Tuning a minibinder against a Schistosomatidae FERM domain-containing protein

The starting design is a 67-residue minibinder that lays its third strand alongside a strand of its target, a FERM domain-containing protein from Schistosomatidae. All structures and effects described here come from computation, not from experiment.

Target sequence, possibly a single domain: MIESSRPFIWIRFGDNKKALVNMWCSFEILINHIISVCEIDPEMTFDLCDTSGRLLGLTDAQIYQQSIQNLEGGAVYILVAIEDKPDQQVSIRPLLENIEQHYPNLTELILQNLHDKTDRFSKKKHAKKLPITPKLATSRKTKK

Starting binder: SLSEKIVRLISKGFSEIYEPFIDEDGEVVGEVLVLKKDDVIFSFVADKENFTDENVEAQLEEFIKAQ

Computed backbone of the complex, before any changes:
Amino acid sequence: MIESSRPFIWIRFGDNKKALVNMWCSFEILINHIISVCEIDPEMTFDLCDTSGRLLGLTDAQIYQQSIQNLEGGAVYILVAIEDKPDQQVSIRPLLENIEQHYPNLTELILQNLHDKTDRFSKKKHAKKLPITPKLATSRKTKK
Amino acid sequence: SLSEKIVRLISKGFSEIYEPFIDEDGEVVGEVLVLKKDDVIFSFVADKENFTDENVEAQLEEFIKAQ
Repeated sequence: MIESSRPFIWIRFGDNKKALVNMWCSFEILINHIISVCEIDPEMTFDLCDTSGRLLGLTDAQIYQQSIQNLEGGAVYILVAIEDKPDQQVSIRPLLENIEQHYPNLTELILQNLHDKTDRFSKKKHAKKLPITPKLATSRKTKK
Repeated sequence: SLSEKIVRLISKGFSEIYEPFIDEDGEVVGEVLVLKKDDVIFSFVADKENFTDENVEAQLEEFIKAQ
């Protein structure tokens, strides 16, 4: 549920593109709409990232309802790809071209936030990589 | 009115796309309106009961102000 005086967000993506997207709909509709508007490869695992480098966790079924409650109305989010690498590493790649021109510190902030989560878990247990996000957790329904 | 705002944006080069979201049973469960030009996209998506001219127009005013 989005609790804001402005029931929308801005999504930055592609070649300096931005989309205003409102959120008066179910999670499944919102996710499918973001895929359509931002022309995301359906095979891609994606997320939204705020300007402080924090991932929303939008496509992780275990946390997405908390993530929706944490959305800030009227705020800007950057579309990111989540890529599984060899050695169980996860890479976060902004899907906004020329990211350093638009958000000079964002890539570093993203890495720092991921590192902080991994360090907290490692201090508690032997080091293990946590999965960042799975693919979309819900079935898609897109028929005309 | 909403129609006047949409016509004005179209005259400035925006394209308009409207699509319903239909479930597996063929029922319309939501609607989407997209107005886009080059780098800028307005999108209003809502469950059927929240897709109203009043809600769309209010959102469109926020989009126009942000330009």

Binder D39, I41 and S43 form backbone hydrogen bonds with target K18 and L20. The binder's first two strands rest against target I29 and H33, while its second helix covers target F8, W10 and L20. Each step makes one replacement in the working design, the best binder so far.

Assume P20V is introduced. Is binding predicted to drop? No, it is predicted to rise. The proline, in the first strand, has no stable target contact, and valine only grazes target A137. Elsewhere, binder S43 gains a hydrogen bond to target L20 but stops packing against target H33, and binder V45 settles against target N22. Valine restores a backbone NH and suits strands, so the benefit may be structural. P20V is kept.

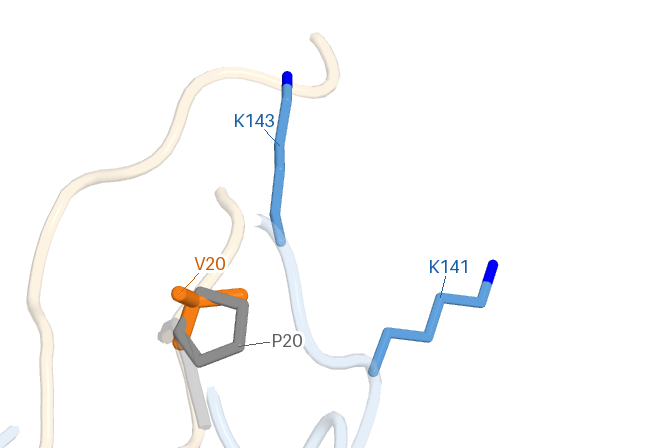
P20V near target K141 and K143, with the old side chain gray, the new one orange and target residues blue. In every panel, a dashed line is a polar contact in that particular model; the text follows the consensus of the predictions, so the two can differ.

Is the F42I variant expected to bind less or more avidly than the working design? About equally. Phenylalanine in the third strand lies against target L20, which the smaller isoleucine hardly reaches. That packing seems to contribute little, and F42 stays.

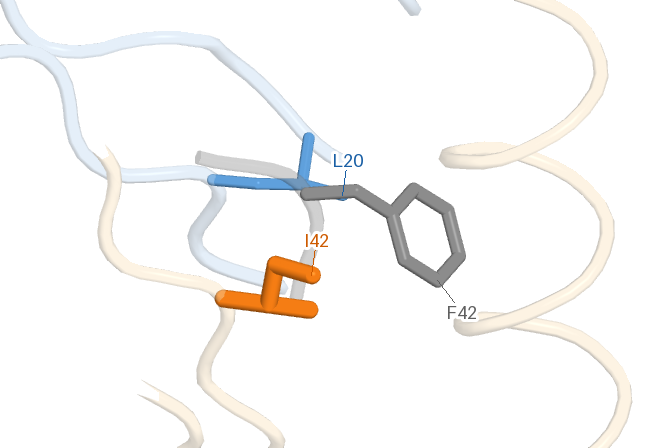
F42I beside target L20.

Does E19W help or hurt predicted binding? Neither. This first-strand glutamate has no lasting partner, and tryptophan merely brushes target K143. The binder shifts, with its I22 taking over from its F21 against target I29, but the rearrangement brings no net gain. E19 stays.

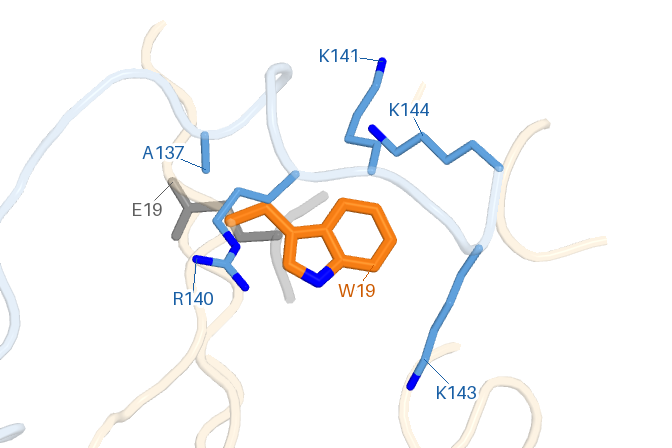
E19W with target A137, R140 and K143.

Does V32N make the binder bind better in the model? No, it binds worse. Valine in the second strand packs against H33 on a target helix, whereas asparagine hydrogen-bonds to it. The new bond probably fails to repay the loss of nonpolar packing and the cost of taking an amide out of water. V32 stays.

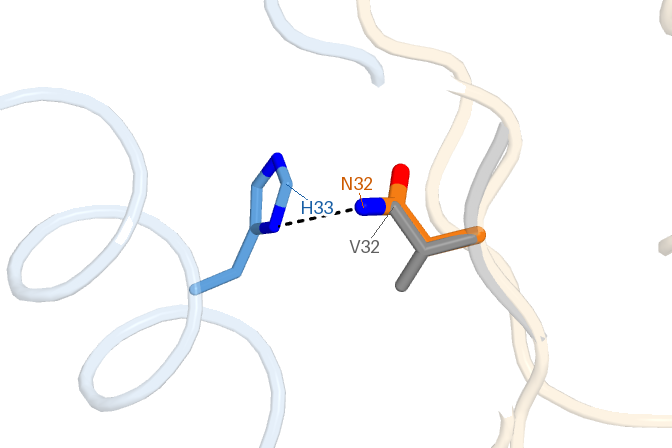
V32N beside target H33.

In which direction does D39W push predicted binding? Downward. Both residues at this loop position keep the backbone hydrogen bond to target K18, but tryptophan loses aspartate's contacts with target N16 and K17. Its large ring may be unable to tuck in there, and D39 remains.

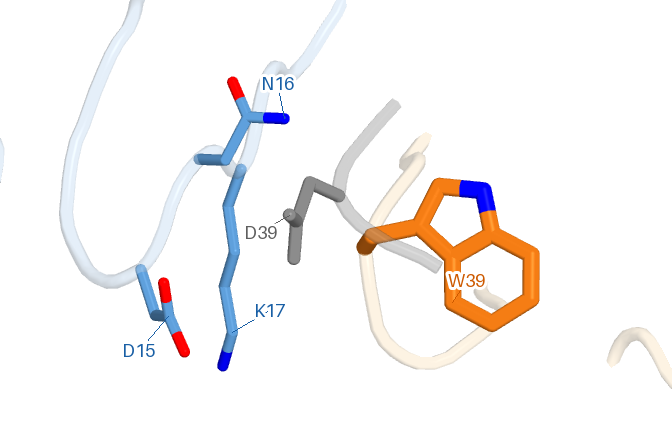
D39W with target D15, N16 and K17.

Suppose Y18F is made. Is binding predicted to fall? No, it should stay about level. Tyrosine in the first strand has no persistent contact here, while phenylalanine leans on target R140. Binder I22 gains a backbone bond to target T133, and binder V45 loses its packing on target N22. These changes may offset each other, and Y18 remains.

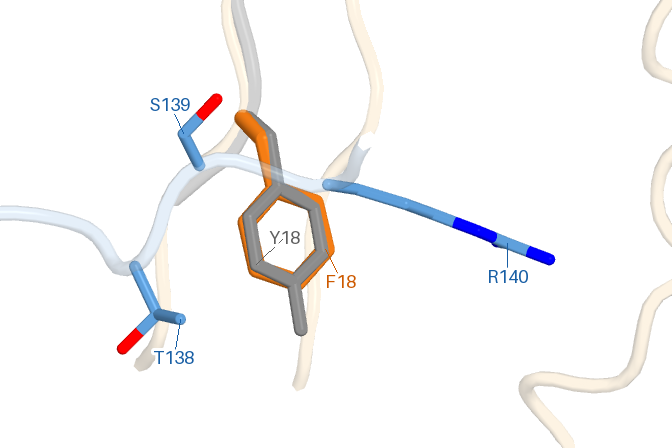
Y18F with target T138, S139 and R140.

Would the S43F variant bind less or more avidly than the working design? Far less avidly, by prediction. Serine in the third strand hydrogen-bonds to target H33 and the backbone of target L20. Phenylalanine keeps the backbone pairing but swaps the hydroxyl's bonds for packing against target V21, H33, I34 and V37. More contact need not mean a better fit: the ring probably crowds a site suited to a small polar group. S43 stays.

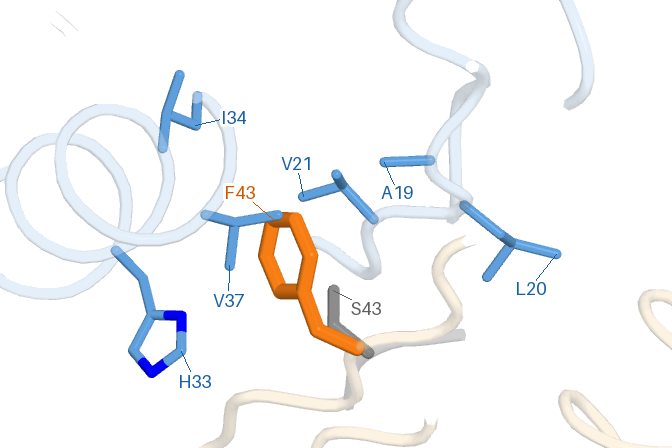
S43F among target L20, V21, H33, I34 and V37.

Is I22E predicted to help or hurt? It helps. Isoleucine in the first strand has no regular target partner, whereas glutamate forms a salt bridge with target K135. An acid beside a lysine is a plausible gain, though simply replacing an idle greasy side chain with a polar one may also matter. I22E joins P20V in the working design.

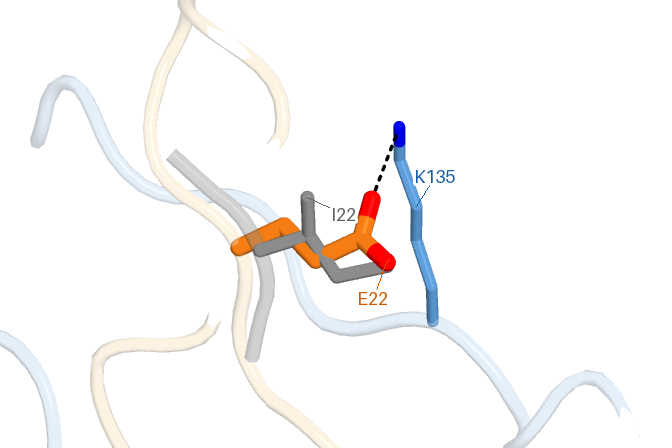
I22E beside target K135.

Does N55M improve computed binding? No, it stays about the same. Both side chains reach from the second helix to target W24. Methionine generally suits an aromatic neighbor, but binder N50 loses its own contact with that ring, perhaps cancelling any benefit. N55 is retained.

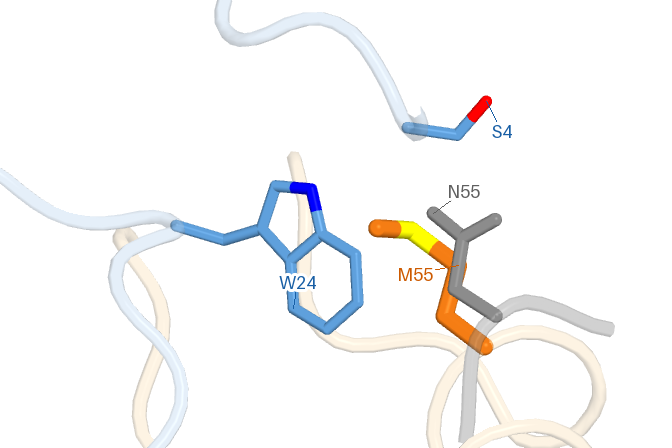
N55M with target S4 and W24.

Which way does V20K move predicted binding? Downward. In the current working design, V20 makes a backbone hydrogen bond with target K135, while lysine holds no stable contact. Valine's branched shape probably steadies the strand pairing, and a positive charge may be unwelcome near the target lysine. V20 stays.

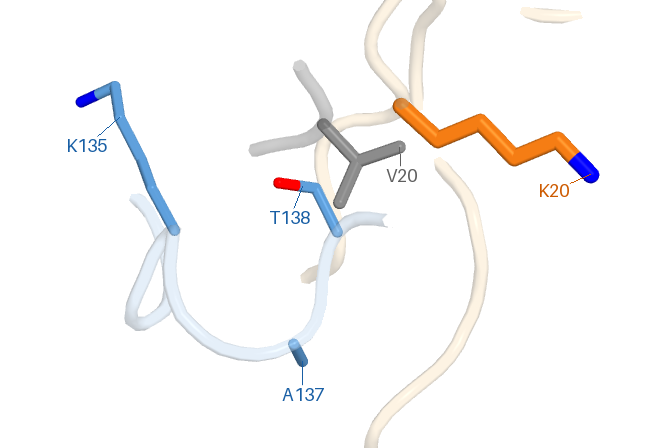
V20K with target K135, A137 and T138.

Assume V45P is introduced. Is binding predicted to drop? No, it is predicted to rise greatly. Valine in the third strand touches target C25 and H33 and makes a backbone bond with target W24. Proline keeps the first two contacts, adds packing on target V21 and N22, and bonds through its backbone to N22 instead.

Nearby, binder D47 gains a hydrogen bond to target S26, and binder Q59 gains one to the backbone of target P7. Binder F44 and A46 leave target W24, and binder V29 leaves target I29. The rigid ring may both fill the site and hold the strand in a better shape. V45P is carried forward.

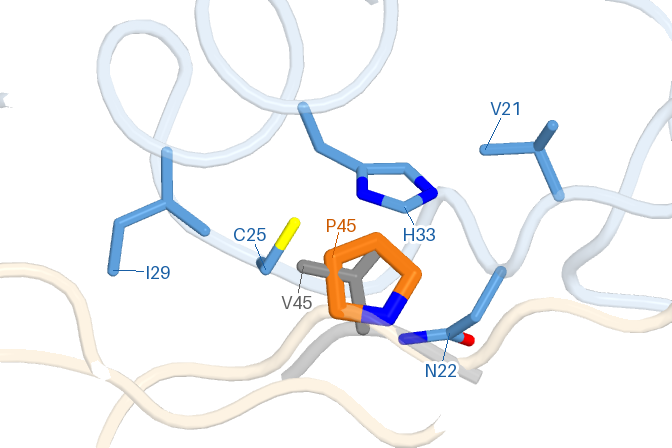
V45P among target V21, N22, C25, I29 and H33.

Is the D39N variant modelled to bind less or more avidly than the working design? About equally. Asparagine preserves the contacts with target N16 and K17 and the backbone bond to target K18, suggesting that the negative charge is dispensable. D39 stays.

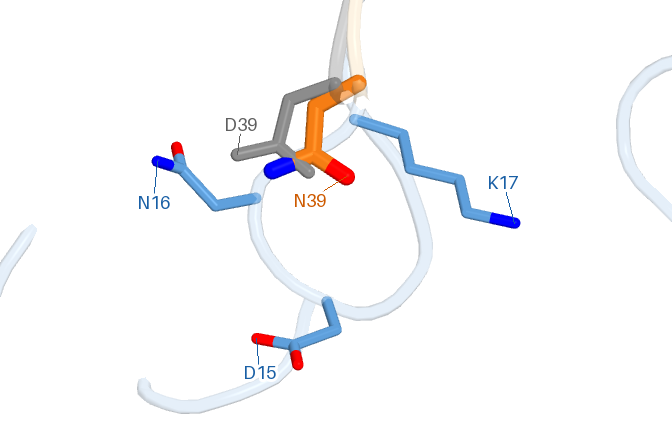
D39N with target D15, N16 and K17.

Does S43Y help or hurt predicted binding? It hurts badly. Serine now pairs with the backbone of target L20 and N22 and both touches and hydrogen-bonds to target H33. With tyrosine, the binder cannot be placed reliably, so its contacts are unknown. As with phenylalanine, crowding is the likely problem. S43 remains.

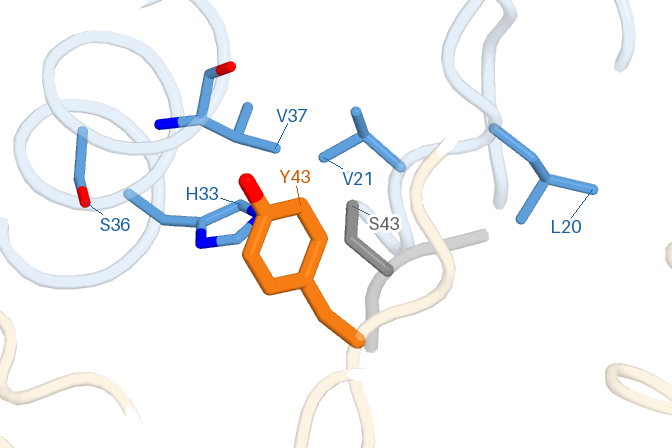
S43Y laid onto the earlier design's pose, with target L20, V21, H33, S36 and V37.

Does F21W strengthen predicted binding? No, it changes little. This first-strand phenylalanine spans target I29, N32 and H33 and the target stretch from I132 to P134. Tryptophan keeps only N32 and H33, and binder E22 loses its salt bridge. The contacts do not explain why these losses cost so little. F21 stays.

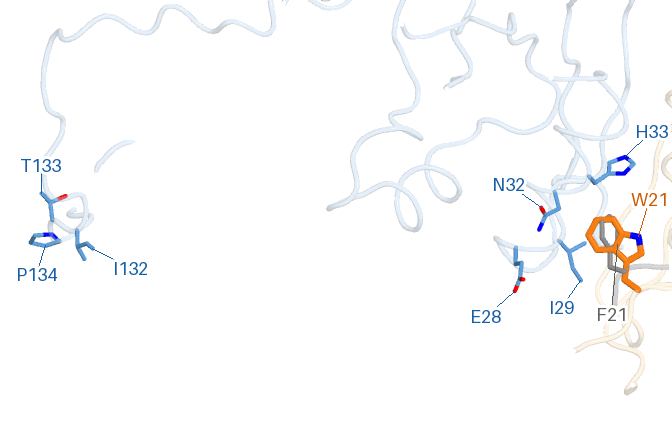
F21W among target I29, N32, H33, I132, T133 and P134.

In which direction does E22R push computed binding? Nowhere much; it stays put. Arginine gives up glutamate's salt bridge with target K135 and backbone bond with target T133, and binder Y18, E19 and F21 each shed some packing. The salt bridge thus appears inessential, and glutamate's earlier advantage over isoleucine may owe more to polarity. E22 is retained.

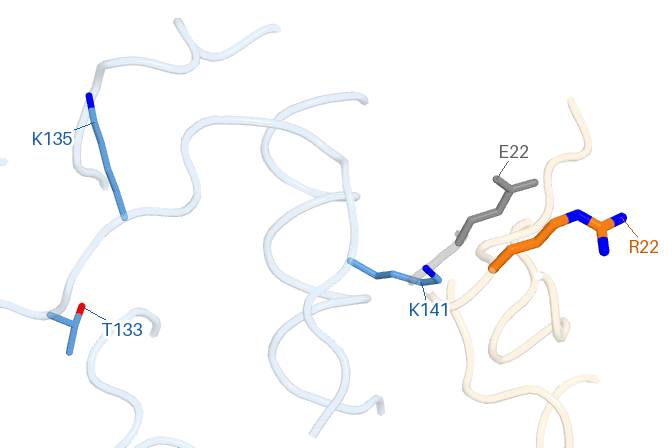
E22R with target T133, K135 and K141.

Suppose V32F is made. Is binding predicted to drop? Yes, steeply. Phenylalanine still touches target H33, but the binder shifts. Despite some new packing elsewhere, binder Y18 loses its hold on target A137 and R140, including a backbone bond. The ring probably needs more room than this site offers, and V32 stays.

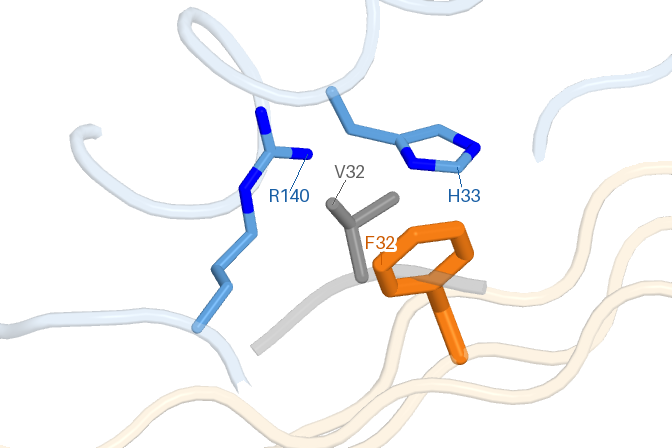
V32F with target H33 and R140.

Should the D39L variant bind less or more avidly than the working design? About equally, the prediction says. Leucine keeps aspartate's contacts with target N16, K17 and K18. Taken with asparagine and tryptophan, this suggests that size matters more than polarity here. D39 remains.

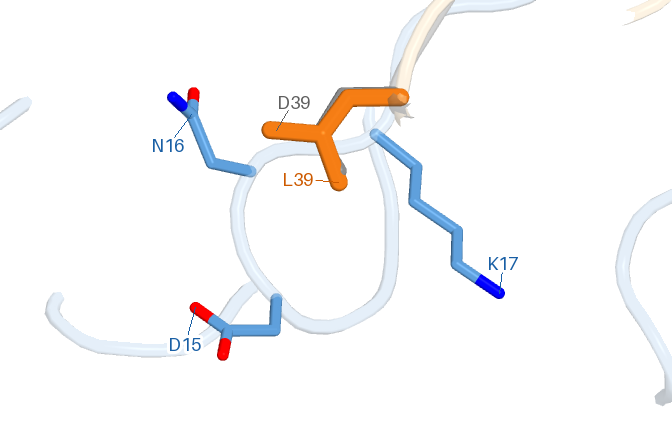
D39L with target D15, N16 and K17.

Is Q59W expected to help or hurt? It hurts. Glutamine in the second helix packs against target F8 and N22 and hydrogen-bonds to N22 and the backbone of target P7. Tryptophan lies against target R6, P7 and F8 but makes neither bond, and its larger surface apparently cannot compensate. Q59 stays.

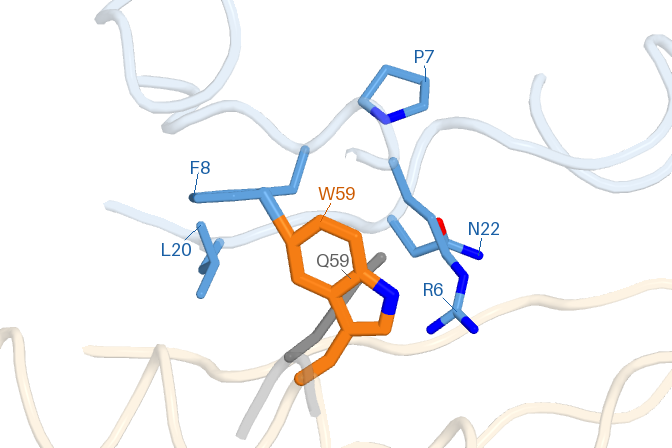
Q59W among target R6, P7, F8, L20 and N22.

The best design overall carries P20V, I22E and V45P. It is predicted to bind far better than the start, with a confidently modelled interface.

Final binder: SLSEKIVRLISKGFSEIYEVFEDEDGEVVGEVLVLKKDDVIFSFPADKENFTDENVEAQLEEFIKAQ

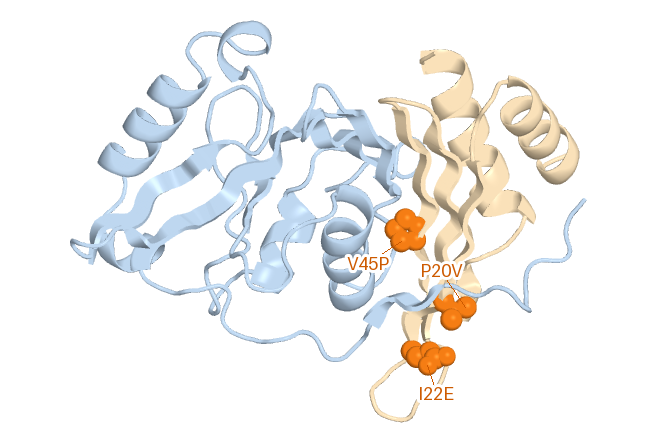
The final complex, with the target pale blue, the binder pale orange and side chains that differ from the start as orange spheres.

What does this target want from a binder? The predictions favor backbone pairing along two stretches: the binder's third strand and preceding loop with target K18, L20 and N22, and its first strand with target T133, K135 and A137. Around these, binder I41 meets target F13, A19 and V37, and binder F63 covers target W10 and L20, although neither position was varied.

On the binder, the predictions favor strand-forming valine at 20, a polar residue such as glutamate at 22, compact nonpolar valine at 32, small hydrogen-bonding serine at 43, proline at 45 and hydrogen-bonding glutamine at 59. Position 39 accepts medium-sized side chains, polar or not. They disfavor lysine at 20, asparagine at 32, tryptophan at 39 or 59 and, above all, aromatic rings at 32 or 43, beside target H33.